# A nanobody against a bacterial HEAT repeat domain-containing protein

Target, a bacterial HEAT repeat domain-containing protein (possibly a single domain of it): MKFKNAFAPTEDELREWAKDPDAEYPDEMSQDWDLILADFDMAPTLITLACEESPNRKFFISCLYILAGDCVRVGVRKAAIEKVENLFKLVPKDAPKDLQLWIKRSQILFEQPSSYEYQGWGYGDLAYNSDT

Starting nanobody, numbered sequentially like the target: EVQLVESGGGLVQAGESLRLSCAASGSIEGAIVVGWYRQPPGKQREGVAAIIIDGTKKYAESVKGRFAISKANAKNTVYLQMNSLRPEDTAVYYCKVILAGVNYWGQGTQVTVSS

Backbone model:
Amino acid sequence: MKFKNAFAPTEDELREWAKDPDAEYPDEMSQDWDLILADFDMAPTLITLACEESPNRKFFISCLYILAGDCVRVGVRKAAIEKVENLFKLVPKDAPKDLQLWIKRSQILFEQPSSYEYQGWGYGDLAYNSDT
Amino acid sequence: EVQLVESGGGLVQAGESLRLSCAASGSIEGAIVVGWYRQPPGKQREGVAAIIIDGTKKYAESVKGRFAISKANAKNTVYLQMNSLRPEDTAVYYCKVILAGVNYWGQGTQVTVSS
Repeated sequence: MKFKNAFAPTEDELREWAKDPDAEYPDEMSQDWDLILADFDMAPTLITLACEESPNRKFFISCLYILAGDCVRVGVRKAAIEKVENLFKLVPKDAPKDLQLWIKRSQILFEQPSSYEYQGWGYGDLAYNSDT
Repeated sequence: EVQLVESGGGLVQAGESLRLSCAASGSIEGAIVVGWYRQPPGKQREGVAAIIIDGTKKYAESVKGRFAISKANAKNTVYLQMNSLRPEDTAVYYCKVILAGVNYWGQGTQVTVSS
């Protein structure tokens, strides 16, 4: 599919993209797209789409890992941590286990910021690693 | 808290150039994304260009080859060099910074390109 503007996709555009098992990242974004979308304005949409069953739902969880990691990446930002902790309240009790794992891992990160590592948090690769 | 102030907009003729500046009140070196967005008359705001944390630059297809984004970390400033301007580039241009998940937006600067 083609996005009207890949810098600011709508929830409906993202949902359509998520359901297509052959979907590719927008050409202008490539694998950096999760970095562009990892912000608090997008976060409720990311949580919603991460809870919906689709082939590409883990991409939305990768954005959430980047978001949480950025709270500690260049220094511990307590106000940003509080915002992420408020997002946990949007996650249903029956949410998918990988999204619940994001909460648990983020809480551990906020208690021990020195555990931050670029591959898992900065690239969001923890979204694709469900081992506890 | 980061405040962003854009400058450098104005009225120009098609084919001319403008350079936009976005001054930040604090360090932008750690920002995951710094970028420029625009809102054409009667249309939704759209992304124009961005610099990702690793220095990679992204451009909307409509401006690729004509616009160049850059930043000067020592000056906490983001720039947009706009060459070969067209009437369809007419818009309010906004600076955006993503830092610790928070979107910081400037107030915007008007660019008007006449034929």

All structures and binding outcomes described here were predicted computationally rather than measured.

## The CDR loops at the target's Asp32, Asp39 and Arg73

The first mutant carried T56H/N103K, and predicted binding was diminished relative to the starting design. In CDR2, His56 formed a hydrogen bond to the target's Asp32, which Thr56 had only grazed. In CDR3, Lys103 traded Asn103's hydrogen bonds to the target's Asp39 and Asp41 for a salt bridge to Asp41, while the binder's Lys96 lost its bridge to Asp39. The disturbance around these aspartates may have outweighed the gains.

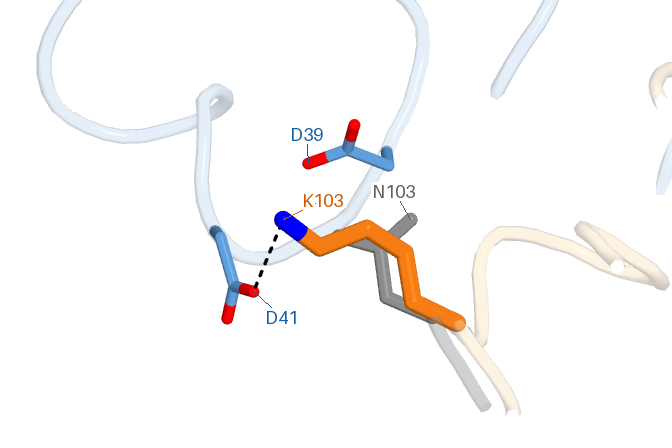
N103K beside Asp39 and Asp41, with the old side chain gray, the new one orange and target residues blue. In every panel, a dashed line is a polar contact in that particular model; the text goes by what most predictions agree on, which may be fewer bonds.

The G30S mutant seemed, in the prediction, to bind more strongly, and it became the running best. This CDR1 position kept its backbone hydrogen bond to the target's Arg73, and serine added contact with the target's Val74, a possible source of the gain.

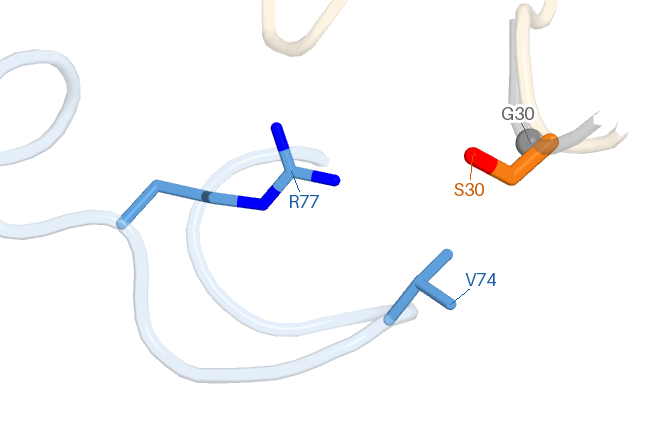
G30S with the target's Val74 and Arg77.

When Y59R/N103Y was introduced into the running best, predicted binding was greatly weakened. The binder's Tyr59, in CDR2, had only skimmed the target's Phe7 and Glu28, whereas Asn103 had hydrogen-bonded to Asp39 and Asp41. The mutant could not be placed reliably on the target, so its contacts were unknown and neither edit could be singled out.

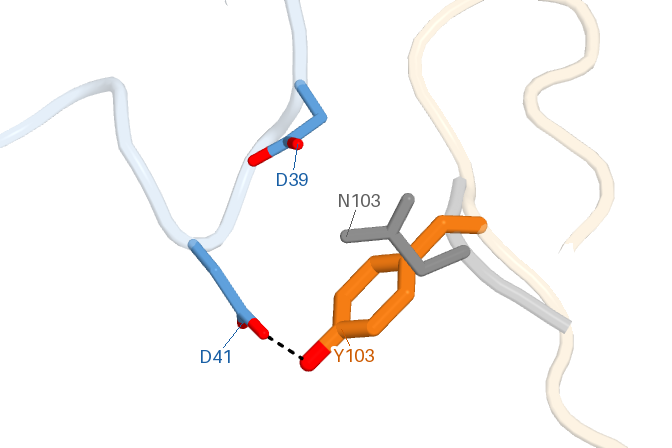
N103Y with the target's Asp39 and Asp41.

Versus the running best, I32L/T56N was predicted to be the stronger binder, and both edits were carried forward. In CDR1, Leu32 lay against the target's Leu35 and Asp70, as isoleucine had. Asn56 turned a marginal contact with the target's Asp32 into a hydrogen bond. Either that bond or a better leucine fit could have helped.

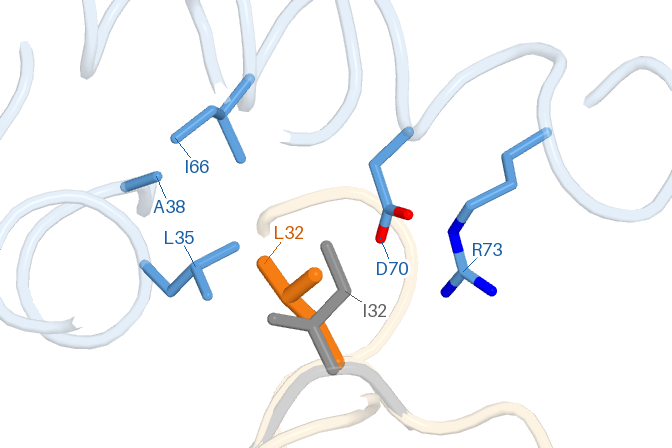
I32L among the target's Leu35, Ile66, Asp70 and Arg73.

K58Y was examined next, and modelled binding was diminished by it. In CDR2, Lys58 had rested on the target's Phe7, Met29 and Asp32, with hydrogen bonds to its Ser30 and Met29 backbone and a salt bridge to Asp32. Tyrosine hydrogen-bonded to the target's Ser30 and Asp32 and reached its Ile36, but the salt bridge and backbone bond disappeared. The binder's Val33 also lost contact with Ile36. Positive charge probably suited this acidic spot better than a ring.

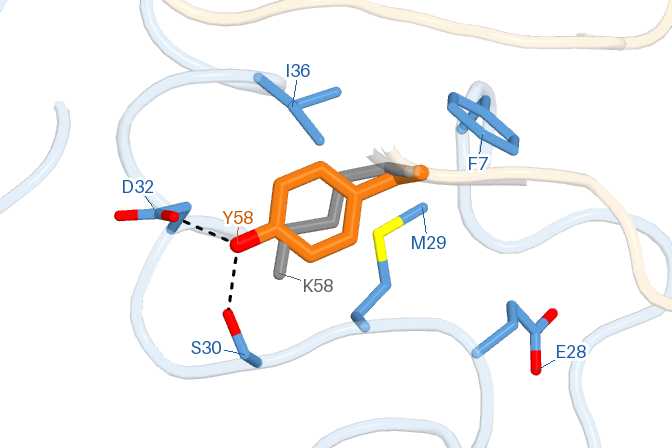
K58Y among the target's Phe7, Met29, Ser30, Asp32 and Ile36.

## CDR1 and its neighbours around the target's Asp70 and Arg73

The S30K/A31H mutant appeared to bind about as strongly as the running best in the model, and was not kept. Lys30 retained serine's backbone bond to the target's Arg73 and its contact with Val74. His31, like alanine, hardly reached Arg73.

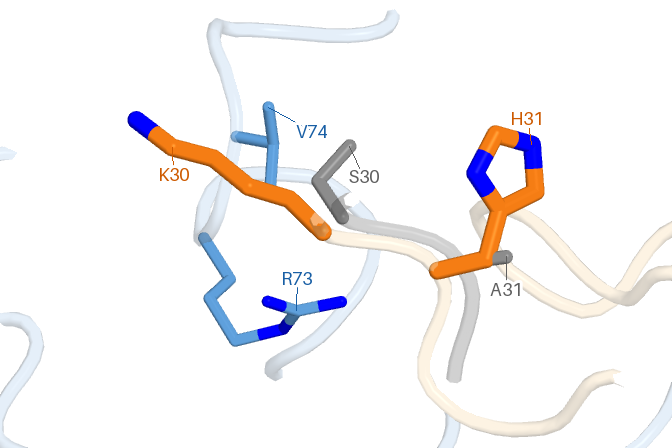
S30K/A31H beside the target's Arg73 and Val74.

When the reversion S30G was introduced, predicted binding was essentially unchanged, and serine stayed. Glycine gave up the contact with the target's Val74 but held the backbone bond to Arg73. The earlier benefit of serine thus did not reappear in this background, which cast doubt on the importance of Val74.

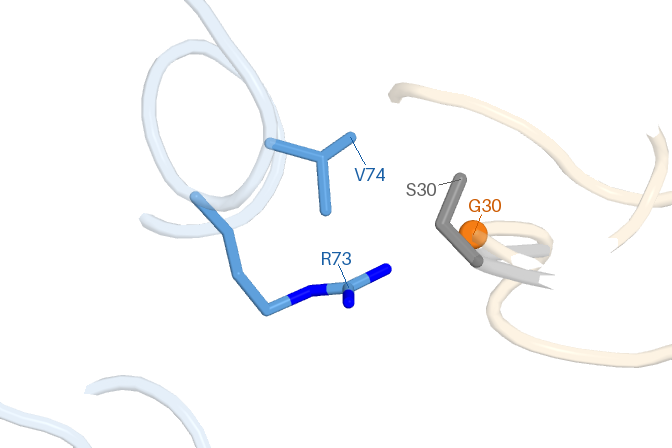
S30G beside the target's Arg73 and Val74.

Versus the running best, L99F was probably an equally good binder, as computed, and leucine was retained. In CDR3, Leu99 had leaned on the target's Arg77, whereas phenylalanine only brushed its Asp70. The Arg77 contact therefore looked dispensable.

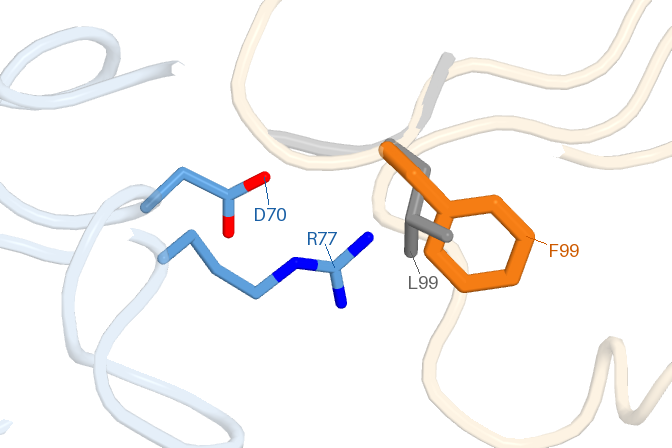
L99F with the target's Asp70 and Arg77.

The next mutant combined S30E/K58Y, and predicted binding was diminished. Glu30 kept serine's contacts and added a salt bridge to the target's Arg73. Tyr58 again lacked lysine's salt bridge to the target's Asp32 and its bond to the Met29 backbone, and the binder's Val33 again left Ile36. Since K58Y had fared worse alone, it was the likelier cause, and the new bridge did not rescue it.

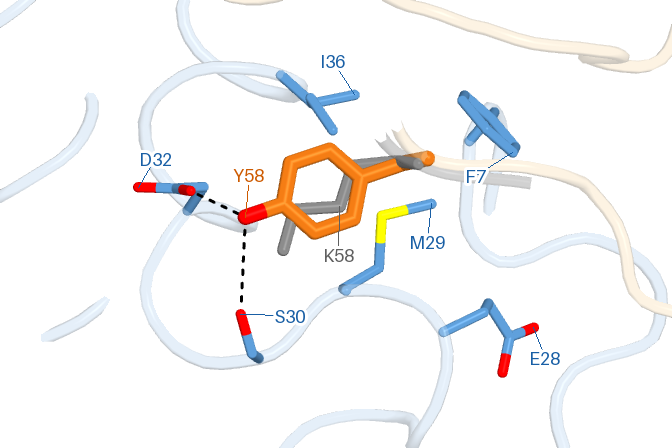
K58Y in the double mutant, with the target's Phe7, Met29, Ser30, Asp32 and Ile36.

The L32N mutant seemed to match the running best in predicted binding, and leucine remained. Asparagine replaced packing against the target's Leu35 and Asp70 with hydrogen bonds to Asp70 and Arg73. Meanwhile the binder's Ala100 lost its backbone bond to Asp70, so gains and losses may have cancelled.

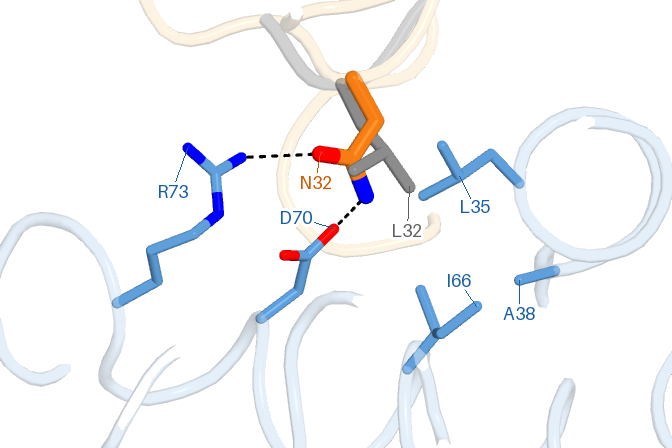
L32N among the target's Leu35, Ile66, Asp70 and Arg73.

## CDR3 at the target's Asp39 and the loops alongside

When I98L was introduced, predicted binding improved, and this mutant became the running best. Both side chains sat against the target's Asp39, so the contacts did not explain the gain. Leucine branches farther from the backbone and may have fitted CDR3 more comfortably.

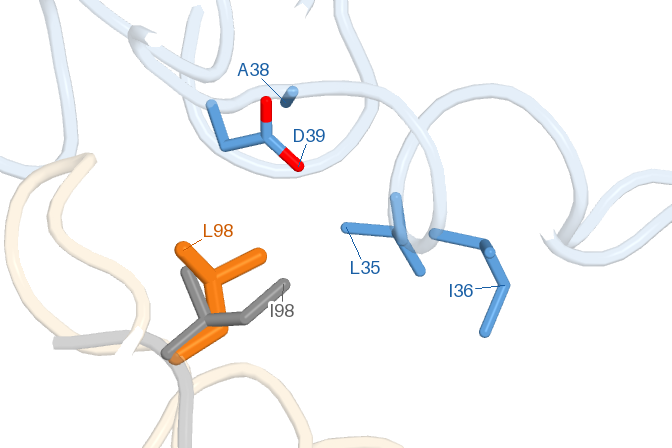
I98L near the target's Leu35, Ile36, Ala38 and Asp39.

Versus the running best, S30D was expected to bind equally well, and it was not adopted. Aspartate preserved the backbone bond to the target's Arg73 and the contact with Val74, without forming the salt bridge seen with the longer glutamate. A backbone bond needs no particular side chain, which may explain this position's tolerance.

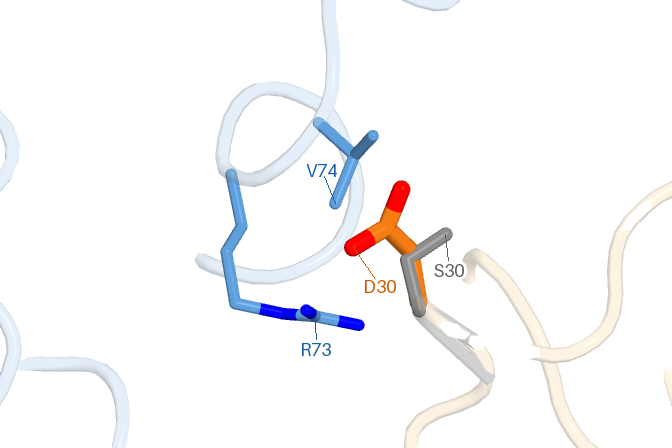
S30D beside the target's Arg73 and Val74.

N103F was then examined, and predicted binding was sharply diminished by it. Phenylalanine lay against the target's Ala38, Asp39 and Phe40 but could not supply asparagine's hydrogen bonds to Asp39 and Asp41. Contacts also shifted elsewhere: the binder's Val33, Leu98 and Leu99 lost their packing on Ile36, Asp39 and Arg77, respectively. The binder's Lys96 regained its salt bridge to Asp39 and Gly101 gained a backbone bond to Asp70, but these did not compensate. This single edit suggested that a small polar side chain at 103 helped seat the loop.

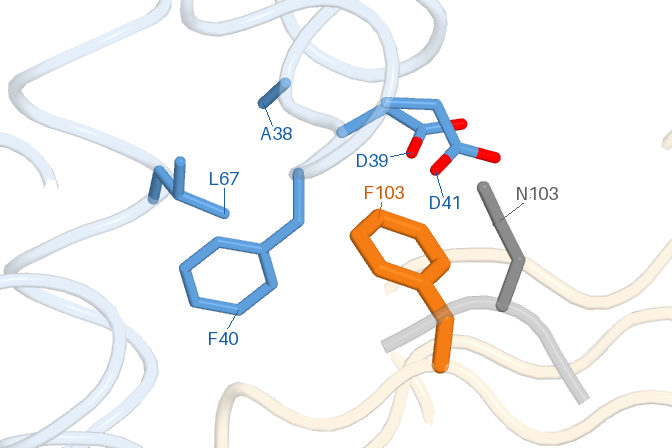
N103F among the target's Ala38, Asp39, Phe40 and Asp41.

## CDR2 and the loops near the target's Arg73 and Tyr118

The I53R mutant seemed, by prediction, to bind about as strongly as the running best, and was set aside. In CDR2, Ile53 had rested on the target's Arg73. Arginine kept that contact and extended to the target's Tyr118 and Gly122 backbone, hydrogen-bonding to both. The binder's Asp54 also gained a hydrogen bond to the target's Tyr123 and was no longer close to its like-charged Asp32. Repulsion between Arg53 and Arg73 may have offset these gains.

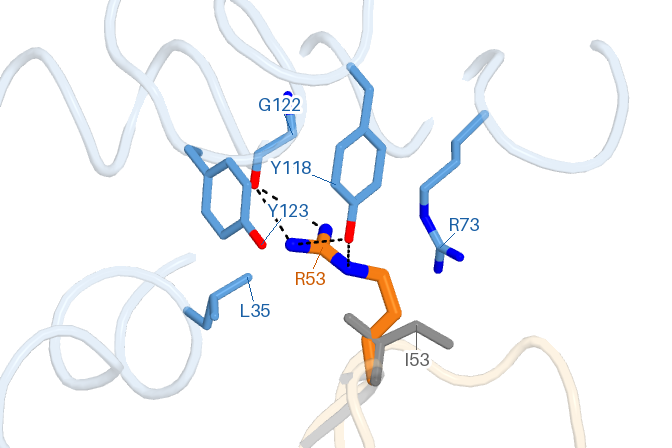
I53R with the target's Arg73, Tyr118, Gly122 and Tyr123.

When N56H was introduced, modelled binding was left essentially unchanged, and asparagine stayed. Both residues hydrogen-bonded to the target's Asp32. Histidine's neutral showing here suggested that N103K had been the costly edit in T56H/N103K, although the backgrounds differed.

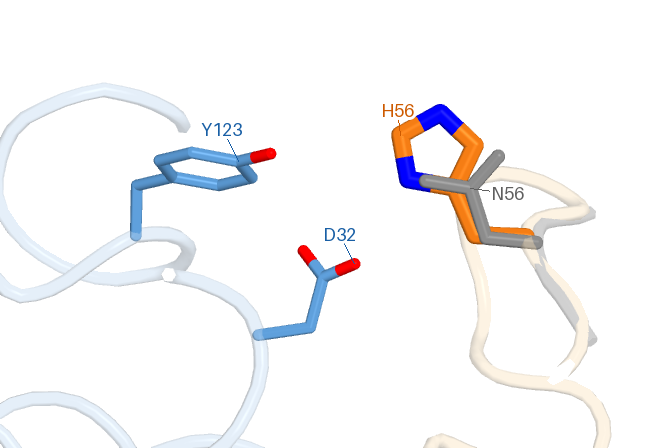
N56H with the target's Asp32 and Tyr123.

Versus the running best, L32F/N103G was predicted to be the weaker binder. Phe32 kept leucine's contacts with the target's Leu35, Ile66 and Asp70 and added Arg73 and Tyr118. The binder's Val33 also reached Leu35, and its Lys96 bridged to Asp39. Gly103, however, made no lasting contact with the target. Losing asparagine's hydrogen bonds was a plausible cause, though Phe32 was never tested alone.

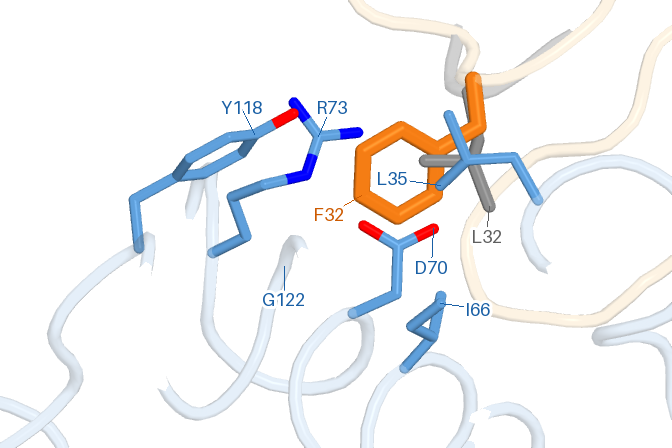
L32F among the target's Leu35, Ile66, Asp70, Arg73 and Tyr118.

## The interface as a whole

The best design overall carried G30S/I32L/T56N/I98L. It was predicted to bind far better than the starting nanobody, with a confidently modelled interface.

Its sequence: EVQLVESGGGLVQAGESLRLSCAASGSIESALVVGWYRQPPGKQREGVAAIIIDGNKKYAESVKGRFAISKANAKNTVYLQMNSLRPEDTAVYYCKVLLAGVNYWGQGTQVTVSS

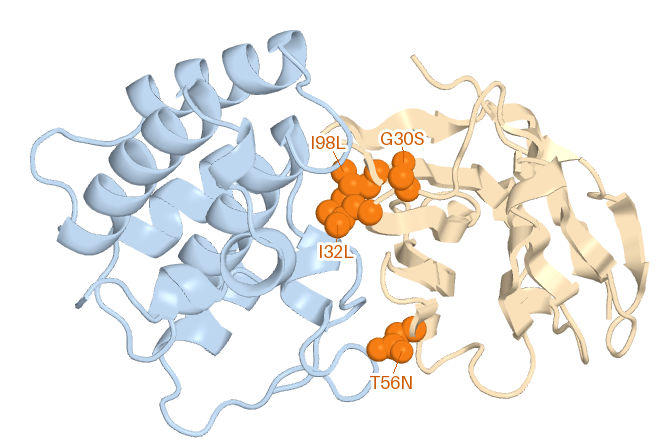
The whole final complex, with the target pale blue, the binder pale orange and side chains that differ from the start as orange spheres.

The predictions favored two polar anchors on the target's acidic patches. One was the binder's Asn103, hydrogen-bonded to Asp39 and Asp41. Every mutant that replaced it fared worse, and those with an aromatic residue there fared far worse, though only phenylalanine was tested alone. The other was Lys58, paired with the target's Asp32 and bonded to its Met29 backbone and Ser30.

Around these anchors, the predictions favored leucine over isoleucine at binder position 98. They also favored leucine at 32 together with a hydrogen-bonding residue at 56, where asparagine and histidine served equally. Asparagine was tolerated at 32, and positions 30, 31, 53 and 99 accepted the alternatives tried in otherwise comparable mutants without clear gain.

The best design also retained backbone hydrogen bonds from binder residues 30, 47, 100 and 101 to the target's Arg73, Asn5, Asp70 and Phe40, respectively. The binder's Val33, Tyr37 and Val102 lay against the target's Ile36, Phe7 and Phe40, although edits there went untested. The main thing to avoid, according to the predictions, was trading either polar anchor for an aromatic ring, even when the ring touched more of the target.